The target is a Peptidase M23 domain-containing protein from a viral metagenome, and the binder is a 67-residue minibinder.

Target sequence: MLIEMLMVSTTIVEPRLPLDENFIRDNKVNNTFGLVRNQKTKNHQGWDFEAPLGSPVYAIAPFSEHASGDHPNYGLWFAYKSINSGYIYFNAHLSYITPILEGTVGSVIGNVGNTGNAVNVKPHLHFEMRTEWSPGPGLKGRVSPAKTFGSWKKYLRPADNLESTNGGRVNDPFK

Starting binder: QKSFAEQIEEAIAEFKALAGKFTPTDRREGEVLVEFYDAKKSSMSEEDLEEFLEVMRIFLAKAKAEQ

The two are predicted to dock like this:
């Protein structure tokens, strides 16, 4: 009985998306995670959400631990550790980082941009779900956002789950 | 007709005039939007400005409805 109640916890339930749904462009959420060879992208480490430049990026969970910086590929980024789950939510390509030390669900942590290697594509949020602060290249230390955001399924295209024999997806619109 | 930048400035003025009536969460969101615009406005294209105006309008409508 108690174990069965705890089995519900195998899915991370955070109370919101990192963007307002009114700002997310239909058919522009790139929900690929993993090796995307057909797009000349080796690994896609998270999900991308196309939204207007300047759209607020919200904390999806309460936090008191965070880090931020400016990376050649990620651009301006902000990461925070969920008090609820212990996962680290990493937000990249920001145009602005909010000077915030701790937050609650819905706290603005920054704004959508196209910094880093996204300078030549439409503004979007690159969002990663991490198990460690600095996991390095590739997929190690990262978990597919699909495991956390069941409600995000309305932005998934059926063909986007093709982890085919070559381990990738066709037509990554953000890369 | 007013430029997108002029319309954004009007939206910011409206935010500032109403901010005391907004919830603390909405007030902080509006402040962040203003900070972003002030920091980035000189580098925004016409498309960026048009889209950000939409962001401002949606925010204000939400904040007013929650009063």
């Amino acid at each position: 009985m108690l174990i069965e109640m705890l089995m519900v916890s195998t899915t991370i339930v955070e109370p919101r998306l990192p963007l307002d749904e009114n700002f997310i462009r239909d058919n522009k959420v790139n929900n690929t995670f993993g090796l995307v060879r057909n797009q000349k992208t080796k690994n896609h480490q998270g999900w991308d959400f196309e939204a207007p430049l300047g759209s607020p990026v919200y904390a999806i969970a309460p936090f008191s631990e965070h880090a931020s910086g400016d990376h050649p590929n990620y651009g301006l980024w902000f990461a925070y550790k969920s008090i609820n789950s212990g996962y680290i939510y990493f937000n990249a390509h920001l145009s602005y980082i909010t000077p915030i030390l701790e937050g609650t669900v819905g706290s603005v942590i920054g704004n959508v941009g196209n910094t880093g290697n996204a300078v030549n594509v439409k503004p979007h949020l690159h969002f990663e779900m991490r198990t460690e602060w600095s996991p390095g290249p590739g997929l190690k230390g990262r978990v597919s956002p699909a495991k956390t955001f069941g409600s995000w399924k309305k932005y998934l295209r059926p063909a986007d789950n093709l982890e085919s024999t070559n381990g990738g997806r066709v037509n990554d619109p953000f890369k | 007709q007013k430029s997108f930048a002029e319309q954004i400035e009007e939206a910011i003025a409206e935010f500032k005039a109403l901010a005391g009536k907004f919830t603390p969460t909405d007030r902080r969101e509006g402040e962040v939007l203003v900070e972003f615009y002030d920091a980035k406005k000189s580098s925004m294209s016409e498309e960026d400005l048009e889209e950000f105006l939409e962001v401002m309008r949606i925010f204000l409508a939400k904040a007013k409805a929650e009063q």

Every structure and every outcome described here comes from computation; none has been measured in an experiment.

The first trial makes two replacements, E35D/E50R. Relative to the baseline, the pair is predicted to favor complex formation with the target. Binder residue 35 sits on helix 2, where Glu35 lies against the target's Tyr96, a strand residue. Asp35 is one carbon shorter, keeps the negative charge and still rests on Tyr96. Position 50, on helix 3, has no steady contact with the target as either Glu or Arg. The contacts therefore don't explain the gain, and the two replacements can't be separated. Both are carried forward.

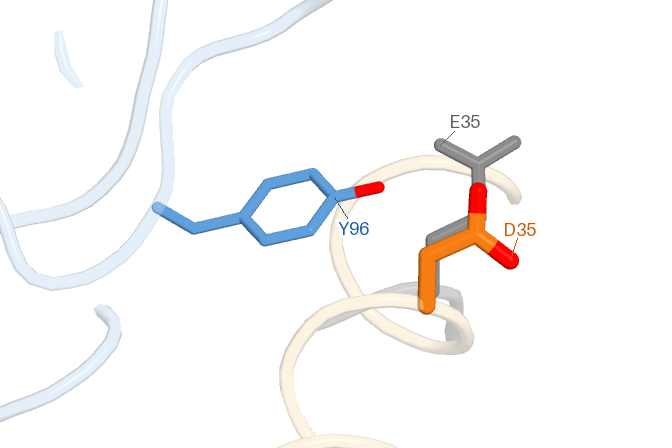
Close-up of E35D, with the old side chain in gray, the new one in orange and the target's Tyr96 in blue. In every panel, a dashed line is a polar contact in that particular model; a bond that most other predictions lack is treated as absent in the text.

The second trial tests F52Y on helix 3. Following this replacement, the complex with the target is predicted to be less stable. In the baseline, Phe52 packs against the target's Gly54, on a strand. Tyrosine keeps the aromatic ring but adds a hydroxyl group, and the model no longer places the side chain dependably. A likely reason is that the added polar group is poorly accommodated at a spot that Phe fills with a purely nonpolar ring. Phe52 stays.

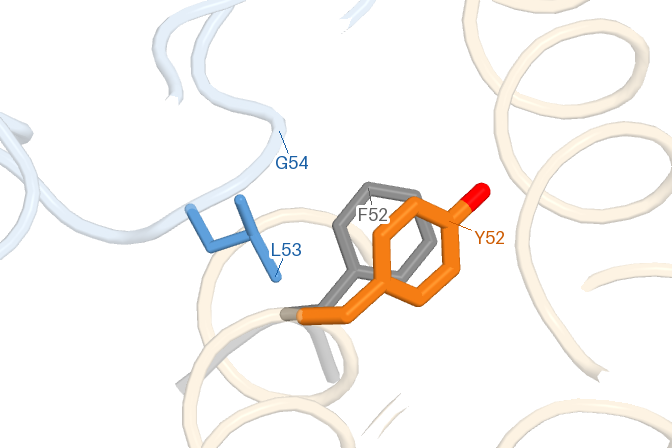
Close-up of F52Y, with the target's Leu53 and Gly54.

The third trial changes two neighbors on helix 2, V32L/L33Y. The double variant of the binder is predicted to lose a great deal of affinity. Before the change, Val32 touches the target's Val108, in a loop, while Leu33 covers Pro56, on a strand. Afterward neither new side chain has a trustworthy position. Both replacements are larger than the originals, so crowding is a plausible cause, though the trial can't say which one does more of the damage. The baseline keeps Val32 and Leu33.

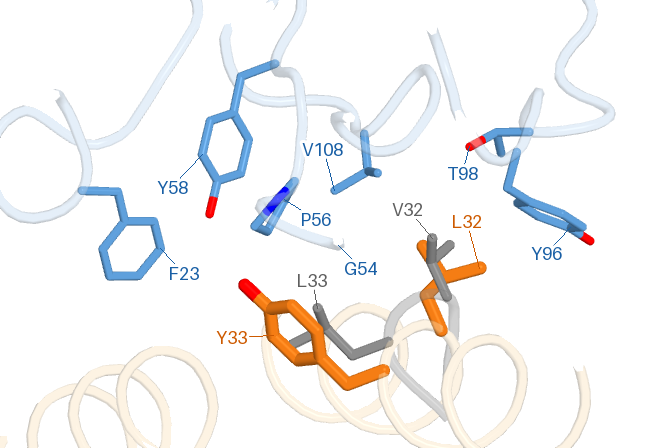
Close-up of L33Y and V32L, with the target's Phe23, Gly54, Pro56, Tyr58, Tyr96, Thr98 and Val108.

The next trial pairs E29K/F36E, both on helix 2. Relative to the baseline, the pair is predicted to disfavor complex formation strongly. Glu29 starts out against the target's Pro56, Tyr58 and Val108, with a hydrogen bond to Tyr58. Phe36 reaches Leu53, Gly54, Ser95 and Asn111. The variant reverses the charge at 29 and puts a charge in place of an aromatic ring at 36, and the modelled placement of both residues becomes unreliable. Losing the nonpolar ring at 36 probably hurts, but the share owed to each replacement is unknown. Neither is kept.

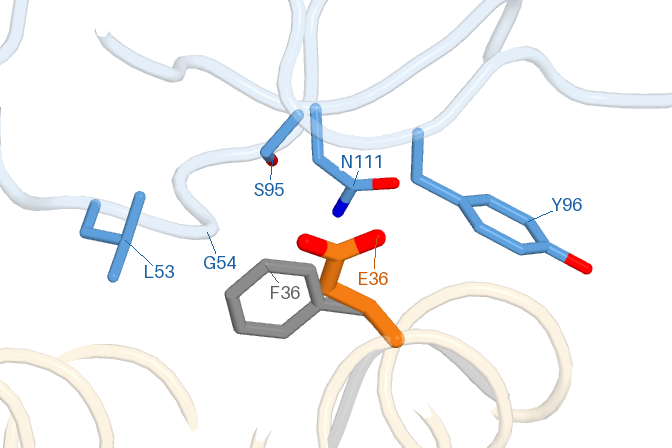
Close-up of F36E, with the variant laid onto the earlier design's pose and the target's Leu53, Gly54, Ser95, Tyr96 and Asn111.

The fifth trial returns to position 29 alone, with E29H. Following this replacement, the complex is predicted to be much less stable. Glu29's hydrogen bond to the target's Tyr58 and its contacts with Pro56, Tyr58 and Val108 can't be traced in the variant, because His29 has no well-defined position. Histidine is itself polar and able to form hydrogen bonds, so the contacts alone don't say why it fares so badly. Glu29 remains in the baseline.

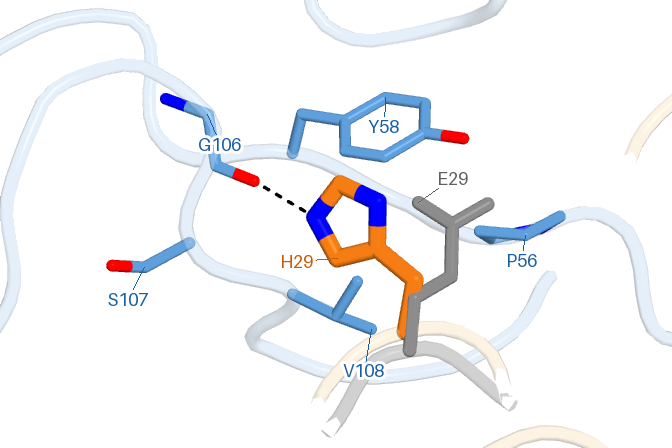
Close-up of E29H, with the target's Pro56, Tyr58, Gly106, Ser107 and Val108.

The sixth trial is L33D, on helix 2. The variant of the binder is predicted to lose affinity by a wide margin. Leu33 offers a nonpolar side chain to the target's Pro56. Aspartate is smaller and charged, and the model gives it no settled place at the interface. The likely reason is that a charged group is a poor partner for proline's nonpolar ring. Leu33 stays.

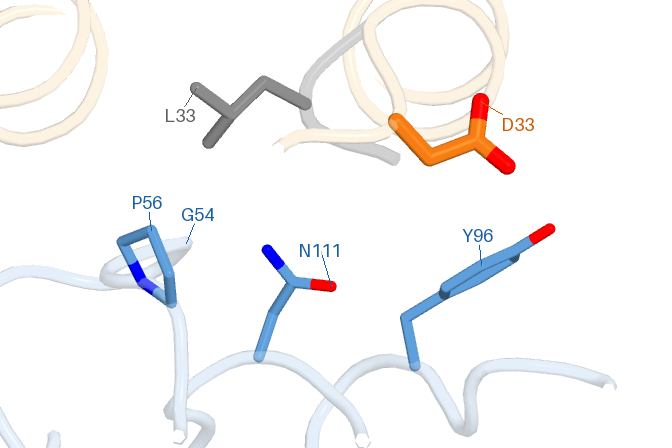
Close-up of L33D, with the variant laid onto the earlier design's pose and the target's Gly54, Pro56, Tyr96 and Asn111.

The seventh trial is V32H, one position earlier on the same helix. Relative to the baseline, it is predicted to disfavor complex formation with the target. Val32 is a compact side chain resting on the target's Val108. Histidine brings a larger, polar ring, and its position in the model can't be relied on. Its bulk may be the problem, though without a clear pose this is only a guess. Val32 is retained.

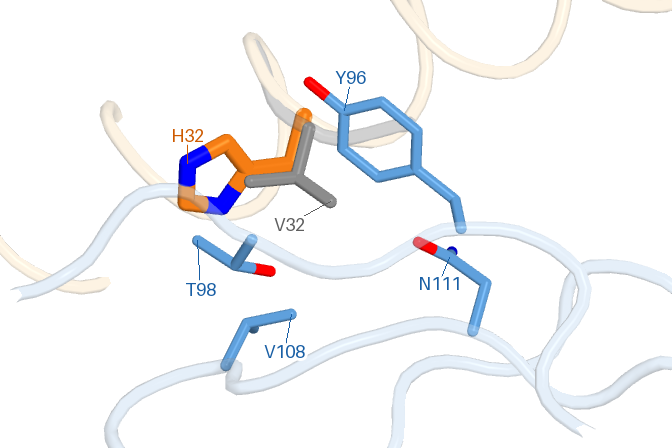
Close-up of V32H, with the target's Tyr96, Thr98, Val108 and Asn111.

The eighth trial combines F36I on helix 2 with E54L on helix 3. Following F36I/E54L, the complex is predicted to be less stable. Phe36 spans the target's Leu53, Gly54, Ser95 and Asn111, while Glu54 has only a marginal contact with Arg25, in a loop. Neither new residue is placed with confidence. Isoleucine is nonpolar but smaller than phenylalanine and lacks its ring, so it may fill the site less well. The contribution of E54L can't be isolated. Both original residues stay.

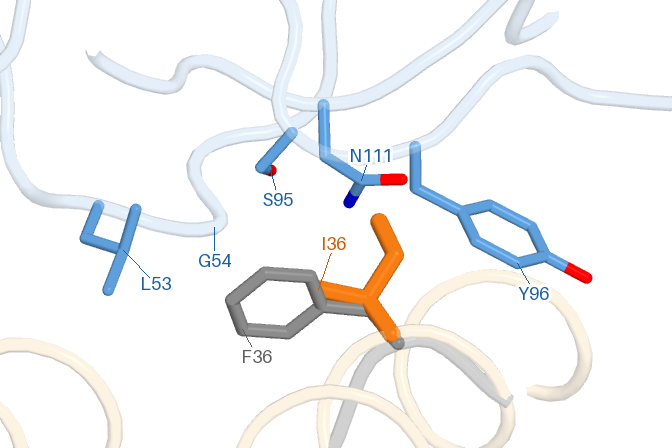
Close-up of F36I, with the variant laid onto the earlier design's pose and the target's Leu53, Gly54, Ser95, Tyr96 and Asn111.

The ninth trial is V32N. The variant of the binder is predicted to gain affinity. Asn32 keeps the contact with the target's Val108 and adds a hydrogen bond to Asn111, on a strand. Elsewhere, binder Glu51 loses its salt bridge with the target's Arg25 in the model. Asparagine is compact and polar, so the new hydrogen bond is a reasonable explanation for the gain, one that apparently outweighs the lost salt bridge. Asn32 joins the baseline.

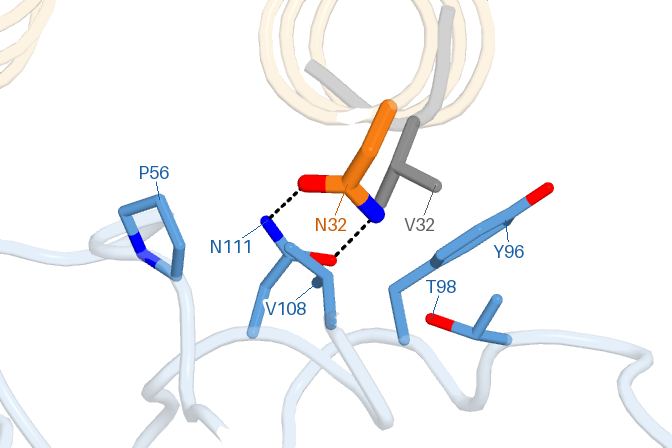
Close-up of V32N, with the target's Pro56, Tyr96, Thr98, Val108 and Asn111.

The tenth trial is F36A. Relative to the new baseline, it is predicted to disfavor complex formation strongly. Phe36 now packs against the target's Leu53, Gly54 and Asn111. Alanine is nonpolar too, but it removes nearly all of the side chain, and the model no longer gives a firm position here. The simplest inference is that this site needs bulk as well as a nonpolar character. Phe36 stays.

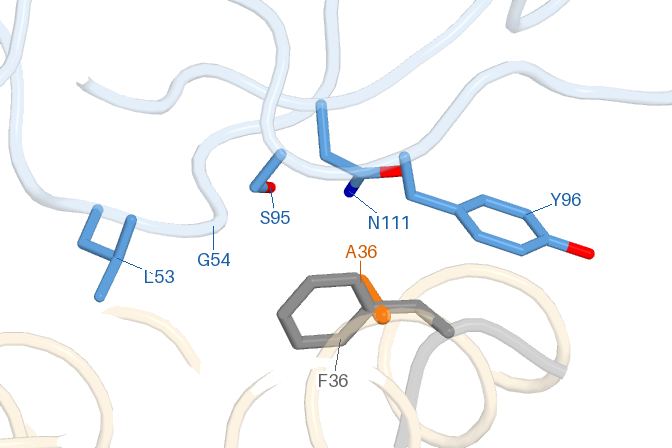
Close-up of F36A, with the target's Leu53, Gly54, Ser95, Tyr96 and Asn111.

The eleventh trial is V55P, within helix 3. Following this replacement, the complex is predicted to be less stable. Pro55 still touches the same target residues as Val55: Phe23, Pro52 and Ser55. Some contacts are even gained, with binder Phe36 reaching Tyr96 and Glu51 forming a salt bridge with Arg25 and a hydrogen bond to the backbone of Leu53. Only the contact between binder Met44 and Leu53 disappears. The contact list doesn't account for the loss, but proline generally disrupts helices, which may be the hidden cost. Val55 is kept.

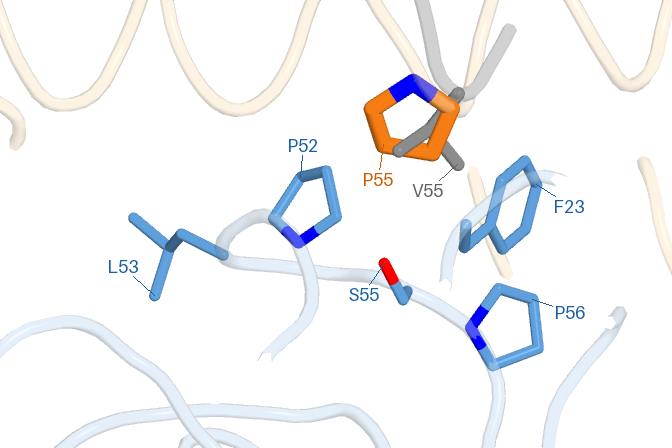
Close-up of V55P, with the target's Phe23, Pro52, Leu53, Ser55 and Pro56.

The twelfth trial is L33R. The variant of the binder is predicted to lose a great deal of affinity. Arg33 still lies against the target's Pro56, as Leu33 does, but binder Phe52 loses its contact with Gly54. Arginine is longer and positively charged, so it may disturb its surroundings even while it holds on to Pro56. Leu33 stays.

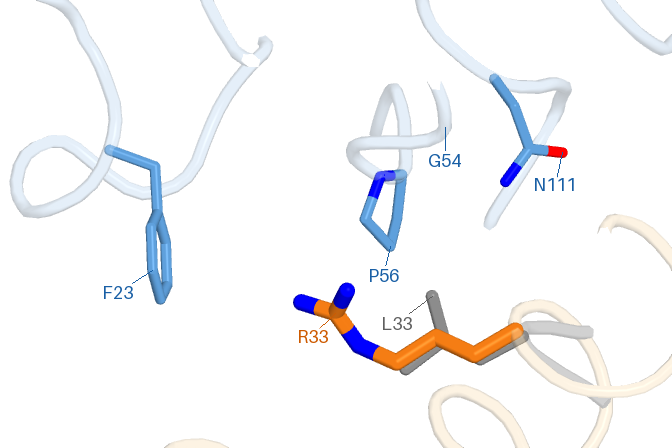
Close-up of L33R, with the target's Phe23, Gly54, Pro56 and Asn111.

The thirteenth trial is E54Y, on helix 3. Relative to the baseline, it is predicted to favor complex formation with the target. Glu54 has no lasting contact there, whereas Tyr54 packs against Phe23, Pro173 and Phe174. The likely benefit is an aromatic side chain meeting a nonpolar, partly aromatic patch that the baseline leaves unused. Tyr54 is carried forward.

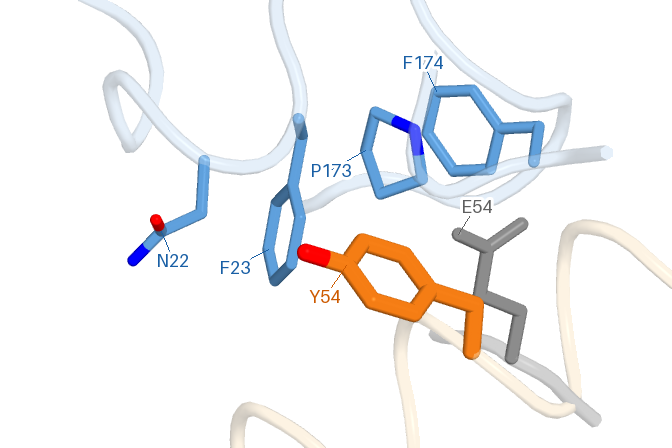
Close-up of E54Y, with the target's Asn22, Phe23, Pro173 and Phe174.

The fourteenth trial is E29I, on helix 2. Following this replacement, the complex is predicted to be more stable. Ile29 gives up Glu29's hydrogen bond to the target's Tyr58 and its contact with Pro56, yet still packs on Tyr58 and Val108. A nonpolar side chain probably suits these two neighbors well enough to make up for the lost hydrogen bond. Ile29 enters the baseline.

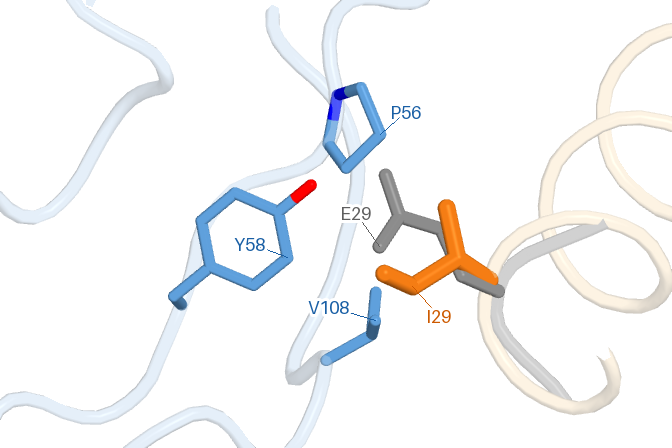
Close-up of E29I, with the target's Pro56, Tyr58 and Val108.

The fifteenth trial makes two replacements on helix 2, D35S/F36L. The double variant of the binder is predicted to lose a great deal of affinity. Ser35 no longer has a steady contact with Tyr96, and Leu36 touches Leu53 and Ser95 but not Gly54 or Asn111. The neighbors shift as well: Asn32 trades Val108 for Tyr96, Leu33 trades Pro56 for Gly54, and Ala39 leaves Tyr96. Two smaller side chains may hold the helix less firmly in place, but their effects can't be separated. Neither is kept.

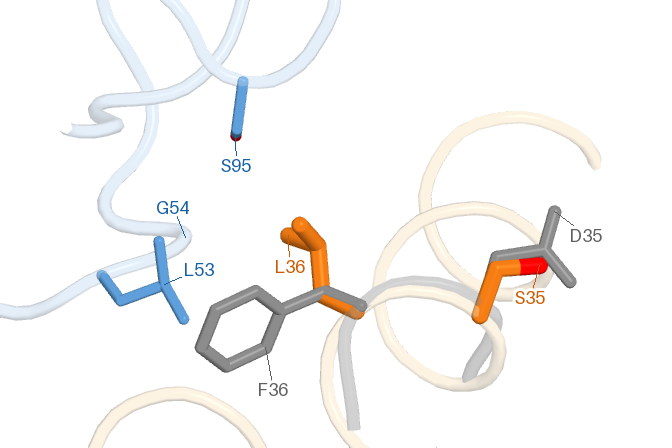
Close-up of F36L and D35S, with the old binder laid onto the new pose and the target's Leu53, Gly54 and Ser95.

The best design is therefore the baseline that includes Ile29, Asn32, Asp35, Arg50 and Tyr54, and it is predicted to be far better than the starting binder.

Final binder: QKSFAEQIEEAIAEFKALAGKFTPTDRRIGENLVDFYDAKKSSMSEEDLREFLYVMRIFLAKAKAEQ

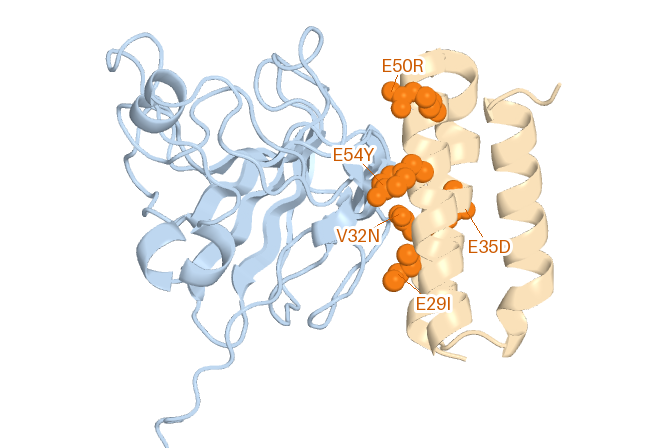
The whole final complex, with the target in pale blue, the binder in pale orange and the side chains that differ from the start as orange spheres.

The predictions favor a binder that lays two helices across this target. On helix 2, position 36 calls for a large aromatic side chain: Ala alone is predicted to be far worse, and Ile, Leu and Glu also fail, though each alongside another replacement. Position 33 favors Leu against Pro56, while charged Asp and Arg are strongly disfavored. Position 32 suits compact Asn, which reaches both Val108 and Asn111; His is best avoided. Position 29 accepts Glu and does better with Ile, but not with His. Asp35 accompanies a gain, though Arg50 arrived with it.

On helix 3, the predictions favor Phe over Tyr at 52, Tyr over Glu at 54 and Val over Pro at 55. The final model also shows salt bridges from binder Glu47 to Lys122, Glu51 to Arg25 and Lys62 to Asp20. No trial replaces those binder residues, so their worth remains open.